Mutating a minibinder against the endoribonuclease YoeB

The target is the bacterial endoribonuclease YoeB.

Target sequence: MESFQVLFSKQAQKDIALLTPKQKEKLQQITQQILAVNPYAGKALKGELRGLYSYRLNRTDRIVYEMLEADKVIFVIRARSHYGD

Starting binder sequence: SSAVKRVYLDVEIEDDKGKKVRAKASVAANSTSVAAVGDYLLRIRLDADKGKVYVKVLRDLDGNKKIKLRVKVRTESGVREETSESGSVVVKL

Backbone model:
Amino acid sequence: MESFQVLFSKQAQKDIALLTPKQKEKLQQITQQILAVNPYAGKALKGELRGLYSYRLNRTDRIVYEMLEADKVIFVIRARSHYGD
Amino acid sequence: SSAVKRVYLDVEIEDDKGKKVRAKASVAANSTSVAAVGDYLLRIRLDADKGKVYVKVLRDLDGNKKIKLRVKVRTESGVREETSESGSVVVKL
């Protein structure tokens, strides 16, 4: 069973840098053990974000990613909430 | 024998505001590689028989941006460089 390669955008890297070490560990676990194995585990987004998926990281933050199924790649775009001002 | 031939690339993407992002990438003969460059994804394919490297910028979430793609490929005889405003380029080795 092939797993997906996980790549991170520069913006996602900036988002991740603001997470606590525990949240970073949880994010790595989710991306490597859940999403890489089953990229459809996330919720498909609608509207202007159509074509993207999200997966909950904690109460306020989500992992937003794009799936390139043909290339077996998950591209993580954001790792924070849009409403986490 | 069939030794795997690999090429190394320097990639620059400039958006319509003049912001540039750069990264290094590589790809093996007769294979495809995906690389992140800033907030972009690239698909890179090396056709060793034709001596061509194909580079395509995959999805830009802001769909309205024009970009300039500059690719340098290192070869034994020097550096080949190509640019494109279409988000894809072919570099002949």

Every structure and outcome described here comes from prediction, not from measurement.

1. R59N replaces the binder's Arg59, a strand residue that lies against the target's Glu66 and forms a salt bridge with it. Predicted affinity is far lower, so the starting sequence remains the working design. The variant cannot be placed reliably on the target. Asparagine, short and neutral, probably cannot stand in for the charge pairing.

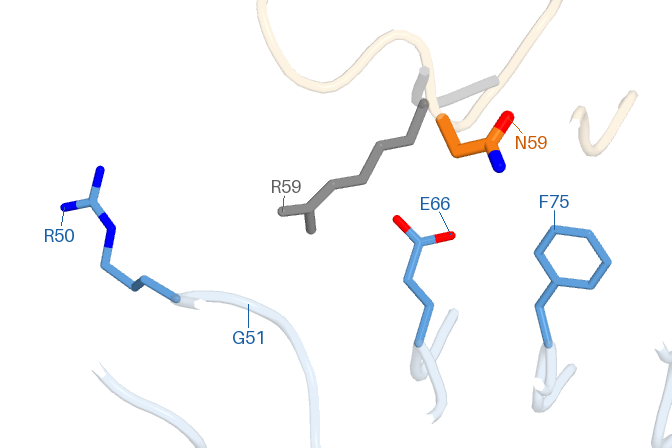
R59N, with the old side chain gray, the new one orange, and target residues Arg50, Gly51, Glu66 and Phe75 blue. Here and below, any dashes link polar atoms that lie close in one sampled model; the text follows the consensus of the predictions, so the two can differ.

2. L61E puts an acid at the binder's Leu61, a loop residue resting on the target's Ile77. Computed binding goes down, and leucine stays. No dependable binding mode emerges. A carboxylate is likely a poor partner for the hydrocarbon side chain of isoleucine.

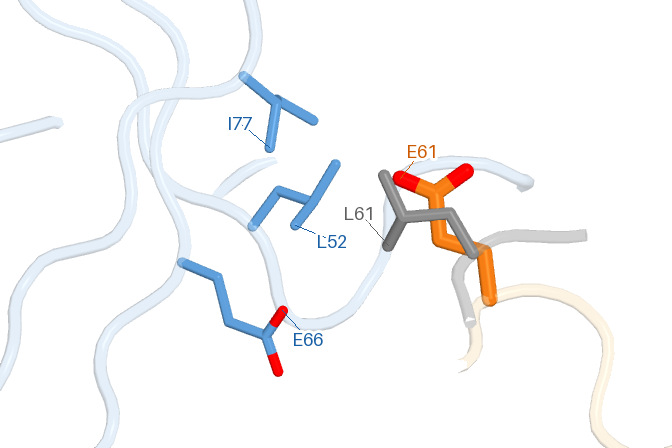
L61E beside target residues Leu52, Glu66 and Ile77.

3. D39L changes the binder's Asp39, which hydrogen-bonds from a loop to the backbone of the target's Lys10 and Gln11. The mutation sends computed binding sharply down and is discarded. The resulting complex is uncertain, plausibly because a leucine side chain cannot make hydrogen bonds.

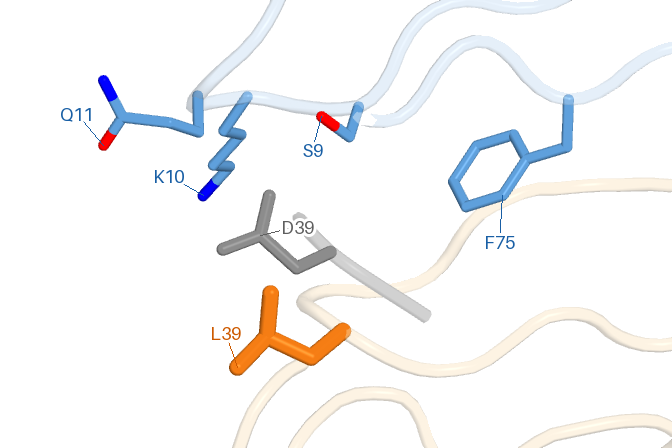
D39L with target residues Ser9, Lys10, Gln11 and Phe75.

4. A36V/L61A enlarges the binder's Ala36, a strand residue grazing the target's Leu7, Phe8 and Phe75, and shortens Leu61, the partner of the target's Ile77. The pair has lower predicted affinity and is dropped. Its position on the target is unresolved. Crowding at 36, lost hydrophobic contact at 61, or both could be responsible.

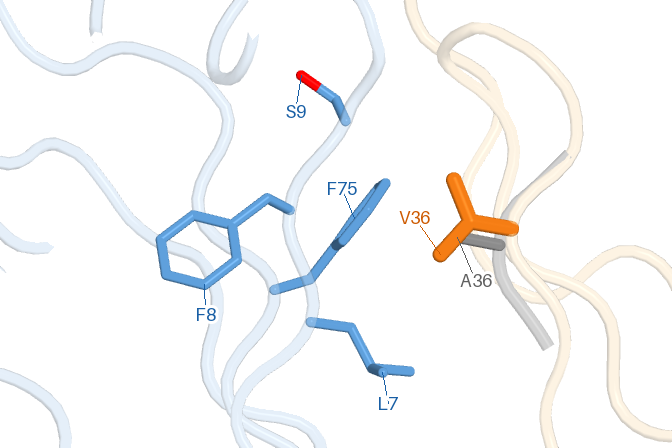
A36V with target residues Leu7, Phe8, Ser9 and Phe75.

5. D39N turns the binder's Asp39, bonded to the target backbone at Lys10 and Gln11, into its amide. Predicted affinity is far higher, and D39N enters the working design. Asn39 bonds to the same residues, so the contacts alone do not explain the gain. A neutral amide may cost less to remove from water than a carboxylate, and it can donate hydrogen bonds as well as accept them.

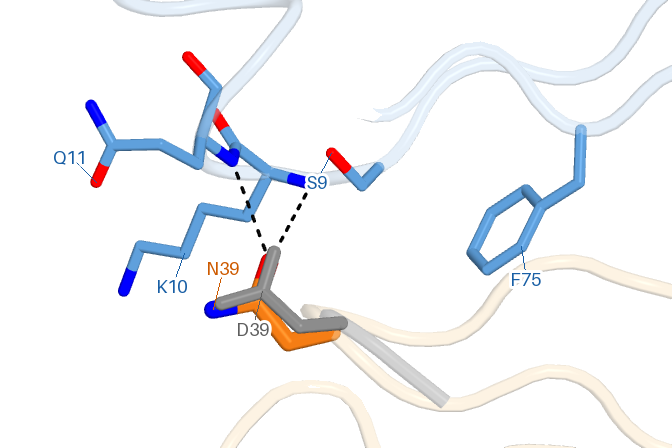
D39N beside target residues Ser9, Lys10, Gln11 and Phe75.

6. K19E/L58I alters two binder strands, at Lys19, which has no lasting target contact, and Leu58, which leans on the target's Leu68. Computed binding is essentially unchanged, and neither mutation is kept. Glu19 finds no steady partner, Ile58 still meets Leu68, and the binder's Leu41 gains the target's Leu7. A similarly sized aliphatic residue seems acceptable at 58.

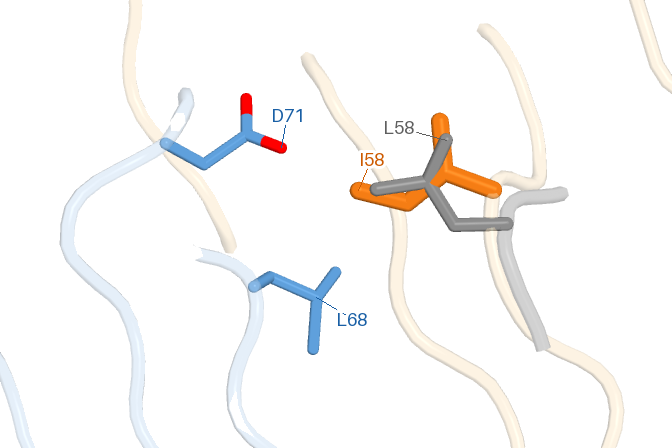
L58I with target residues Leu68 and Asp71.

7. G87K adds a charged side chain at the binder's Gly87, a loop residue that does not engage the target. Predicted affinity stays about level, and the working design keeps glycine. Lys87 makes no persistent contact either, which probably explains the indifference.

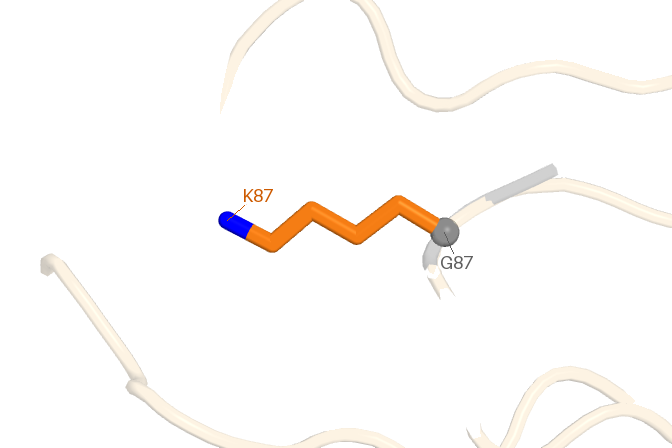
G87K, with no target residue near enough to draw.

8. V21S/V34A shrinks two valines in the binder's strands: Val21 has no stable target contact, while Val34 sits against the target's Leu7, Asp71 and Val73. Computed binding goes up, and both mutations join the working design. Ala34 only brushes the target's Gln5, Leu7 and Val73, and the binder's Leu41 now reaches Val73. Less bulk at 34 may let its neighbor settle closer, although a contribution from V21S cannot be excluded.

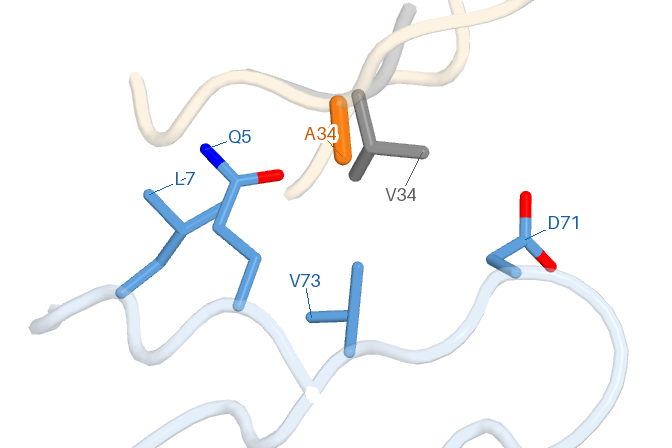
V34A among target residues Gln5, Leu7, Asp71 and Val73.

9. N39E/L41V changes the binder's Asn39, bonded to the target backbone at Lys10 and Gln11, and Leu41, a strand residue covering the target's Leu68, Val73 and Phe75. With far lower predicted affinity, the pair is rejected. Glu39 keeps those bonds and adds one to the target's Ser9, while Val41 loses Val73. Nearby contacts rearrange, with the binder's Leu58 leaving Leu68 and its Arg59 leaving Phe75. The restored charge, the thinner hydrophobic packing, or both may be to blame.

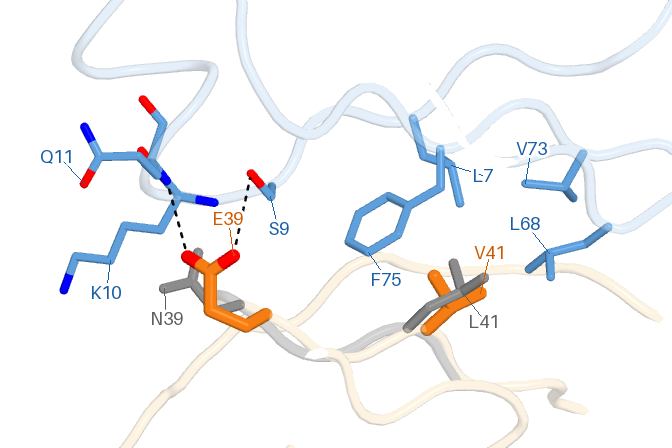
N39E/L41V with target residues including Ser9, Lys10, Gln11, Leu68, Val73 and Phe75.

10. A36Q/R59V replaces the binder's Ala36, in light contact with the target's Leu7, Phe8 and Phe75, and Arg59, which pairs with the target's Glu66 and lies along Leu68 and Phe75. Computed binding goes down steeply, and neither is retained. The prediction gives no trustworthy arrangement. Valine cannot form the salt bridge and glutamine may be too large, but their effects are not separated.

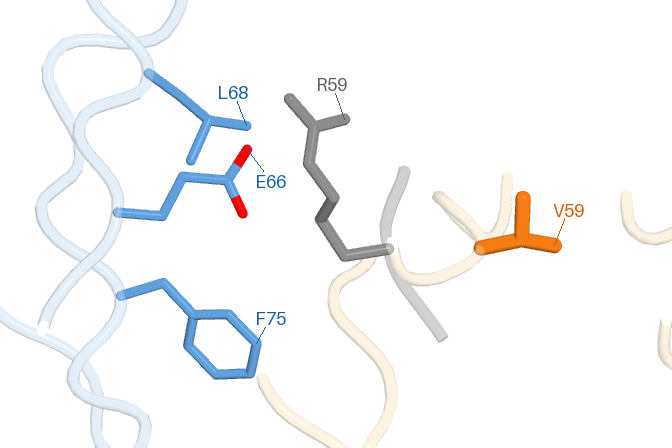
R59V overlaid on the earlier design's pose, with target residues Glu66, Leu68 and Phe75.

11. A36V/N39D enlarges the binder's Ala36, which skims the target's Leu7, Phe8 and Phe75, and returns an acid to position 39, bonded to the target's Lys10 and Gln11. Predicted affinity is much lower, so the working design stands. Val36 presses more fully on the same residues, and Asp39 preserves the bonds to the backbone. Trial 5 makes the aspartate a likely cause, leaving the valine's share unknown.

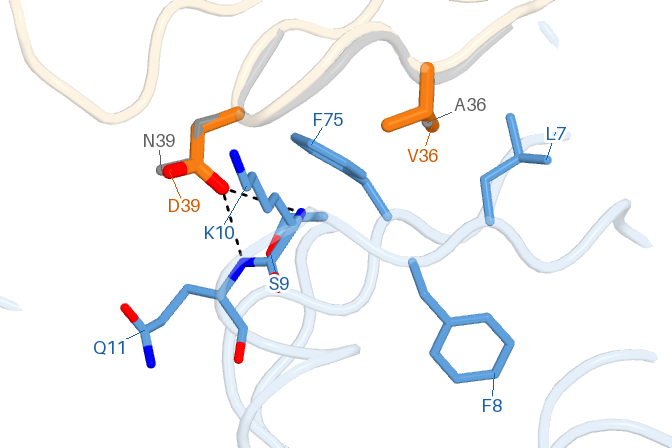
A36V/N39D with target residues Leu7, Phe8, Ser9, Lys10, Gln11 and Phe75.

12. L58F places an aromatic ring where the binder's Leu58 meets the target's Leu68. Computed binding goes far down, and leucine is retained. Phe58 lies against the target's Asp71 instead. Despite some new contacts, the binder's Leu41 loses Leu68, and its Gly38 and Asn39 lose hydrogen bonds to the target's Lys10 and Gln11, respectively. The ring appears too bulky, shifting the wider interface.

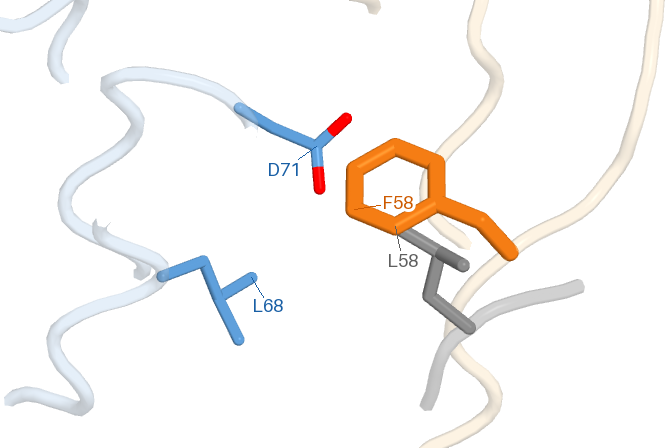
L58F beside target residues Leu68 and Asp71.

13. G38T gives a side chain to the binder's Gly38, a loop residue whose backbone hydrogen-bonds to that of the target's Lys10. The result is far lower predicted affinity, and glycine stays. Thr38 keeps the bond and adds packing against Lys10, so the contacts do not account for the loss. The loop may need a backbone shape that glycine adopts more easily.

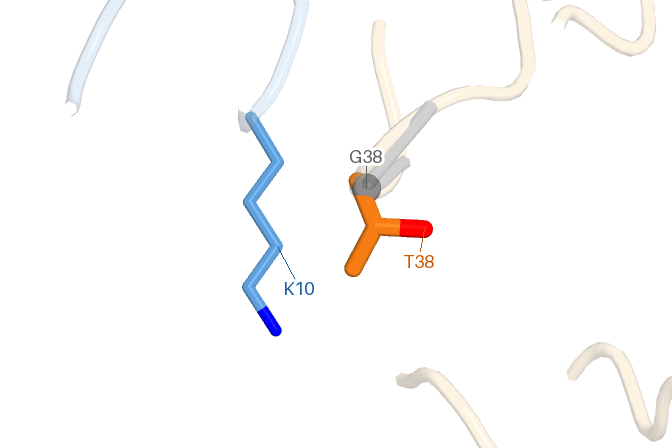
G38T next to target residue Lys10.

14. G38S/N39S substitutes serine for the binder's Gly38, bonded to the target backbone at Lys10, and Asn39, bonded at Lys10 and Gln11. Computed binding goes down, and the pair is set aside. Ser38 maintains its backbone bond, but Ser39 merely grazes Lys10. Serine is perhaps too short to replace the amide, and losing glycine may also matter.

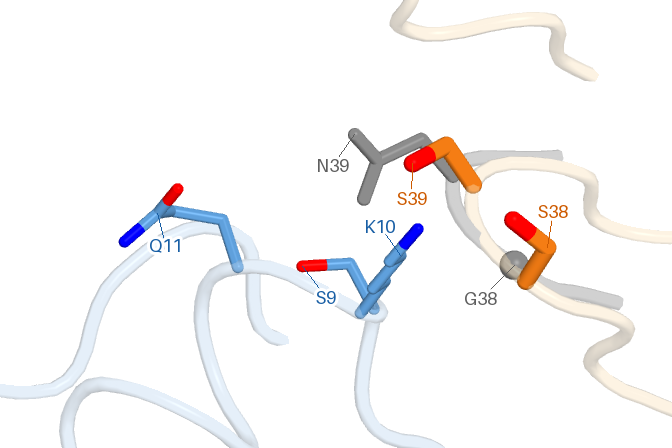
G38S/N39S with target residues Ser9, Lys10 and Gln11.

15. A36W introduces tryptophan at the binder's Ala36, which lightly touches the target's Leu7, Phe8 and Phe75. Predicted affinity is much lower, and alanine remains. No reliable complex is obtained, suggesting that the space between this strand and the target cannot hold an indole ring.

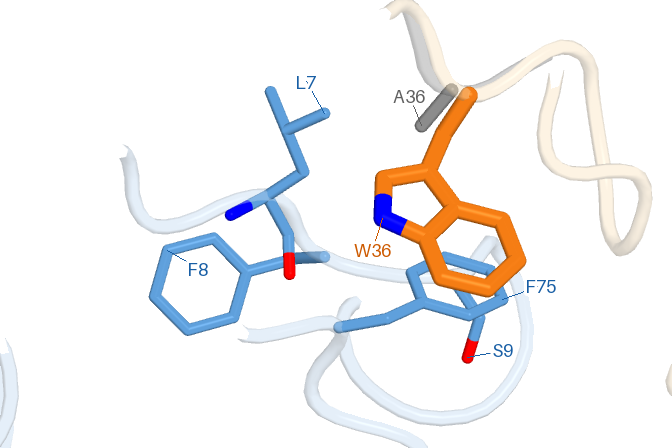
A36W overlaid on the earlier design's pose, with target residues Leu7, Phe8, Ser9 and Phe75.

16. L41I swaps the binder's Leu41, seated on the target's Leu68, Val73 and Phe75, for its isomer. Computed binding goes down sharply, and the mutation is not kept. Ile41 holds Leu68 and Phe75 but trades Val73 for the target's Leu7. Valine also lost Val73 in trial 9, so branching next to the backbone probably fits this patch poorly.

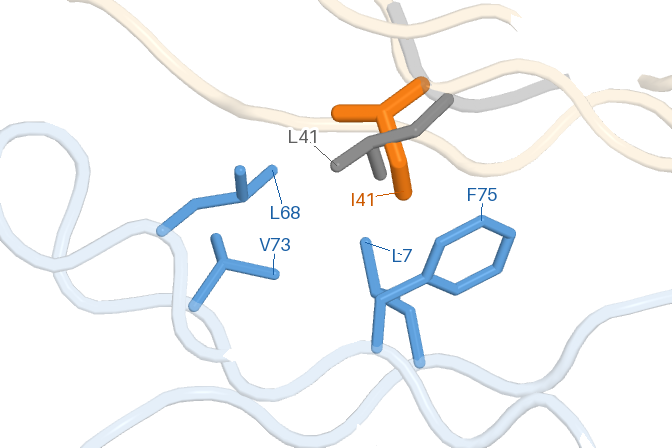
L41I among target residues Leu7, Leu68, Val73 and Phe75.

17. N39Y puts tyrosine in place of the binder's Asn39, the partner of the target backbone at Lys10 and Gln11. Predicted affinity is far lower, and asparagine stays. The variant has no well-defined placement. Tyrosine's hydroxyl, at the far end of a rigid ring, presumably cannot reproduce the compact amide's bonds.

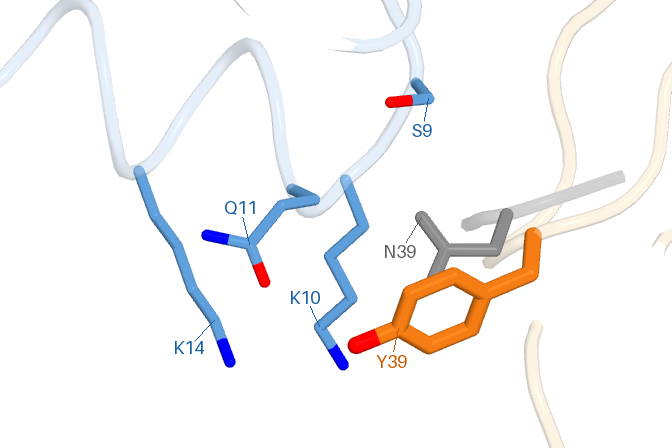
N39Y with target residues Ser9, Lys10, Gln11 and Lys14.

The best design overall carries V21S/V34A/D39N. Its interface is modelled with confidence, and its predicted affinity is far higher than that of the starting binder.

Final binder sequence: SSAVKRVYLDVEIEDDKGKKSRAKASVAANSTSAAAVGNYLLRIRLDADKGKVYVKVLRDLDGNKKIKLRVKVRTESGVREETSESGSVVVKL

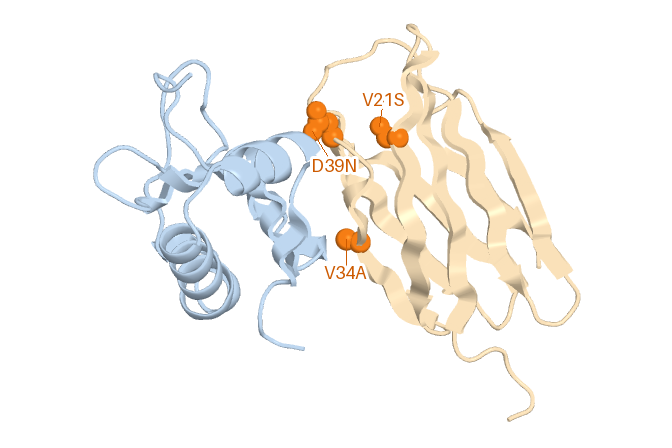
The whole final complex, with the target pale blue, the binder pale orange, and side chains that differ from the start as orange spheres.

The predictions favor a binder that joins a hydrogen-bonding loop to closely fitted hydrophobic packing. Against the target's helical backbone at Lys10 and Gln11, they prefer glycine at binder position 38 and a compact, neutral amide at 39. Over the target's Leu68, Val73, Phe75 and Ile77, they prefer leucine at 41 and 61, with leucine or isoleucine at 58. The binder's Arg59 supplies a salt bridge to the target's Glu66, and its Arg43, never varied, pairs with the target's Asp71. Alanine appears to suit 34 and 36, though much of that evidence comes from paired mutations.

The predictions disfavor an acid or a large hydrophobic residue at 39, threonine at 38, branching near the backbone at 41, and aromatic bulk at 36 or 58. They also argue against removing the arginine at 59 or placing an acid at 61.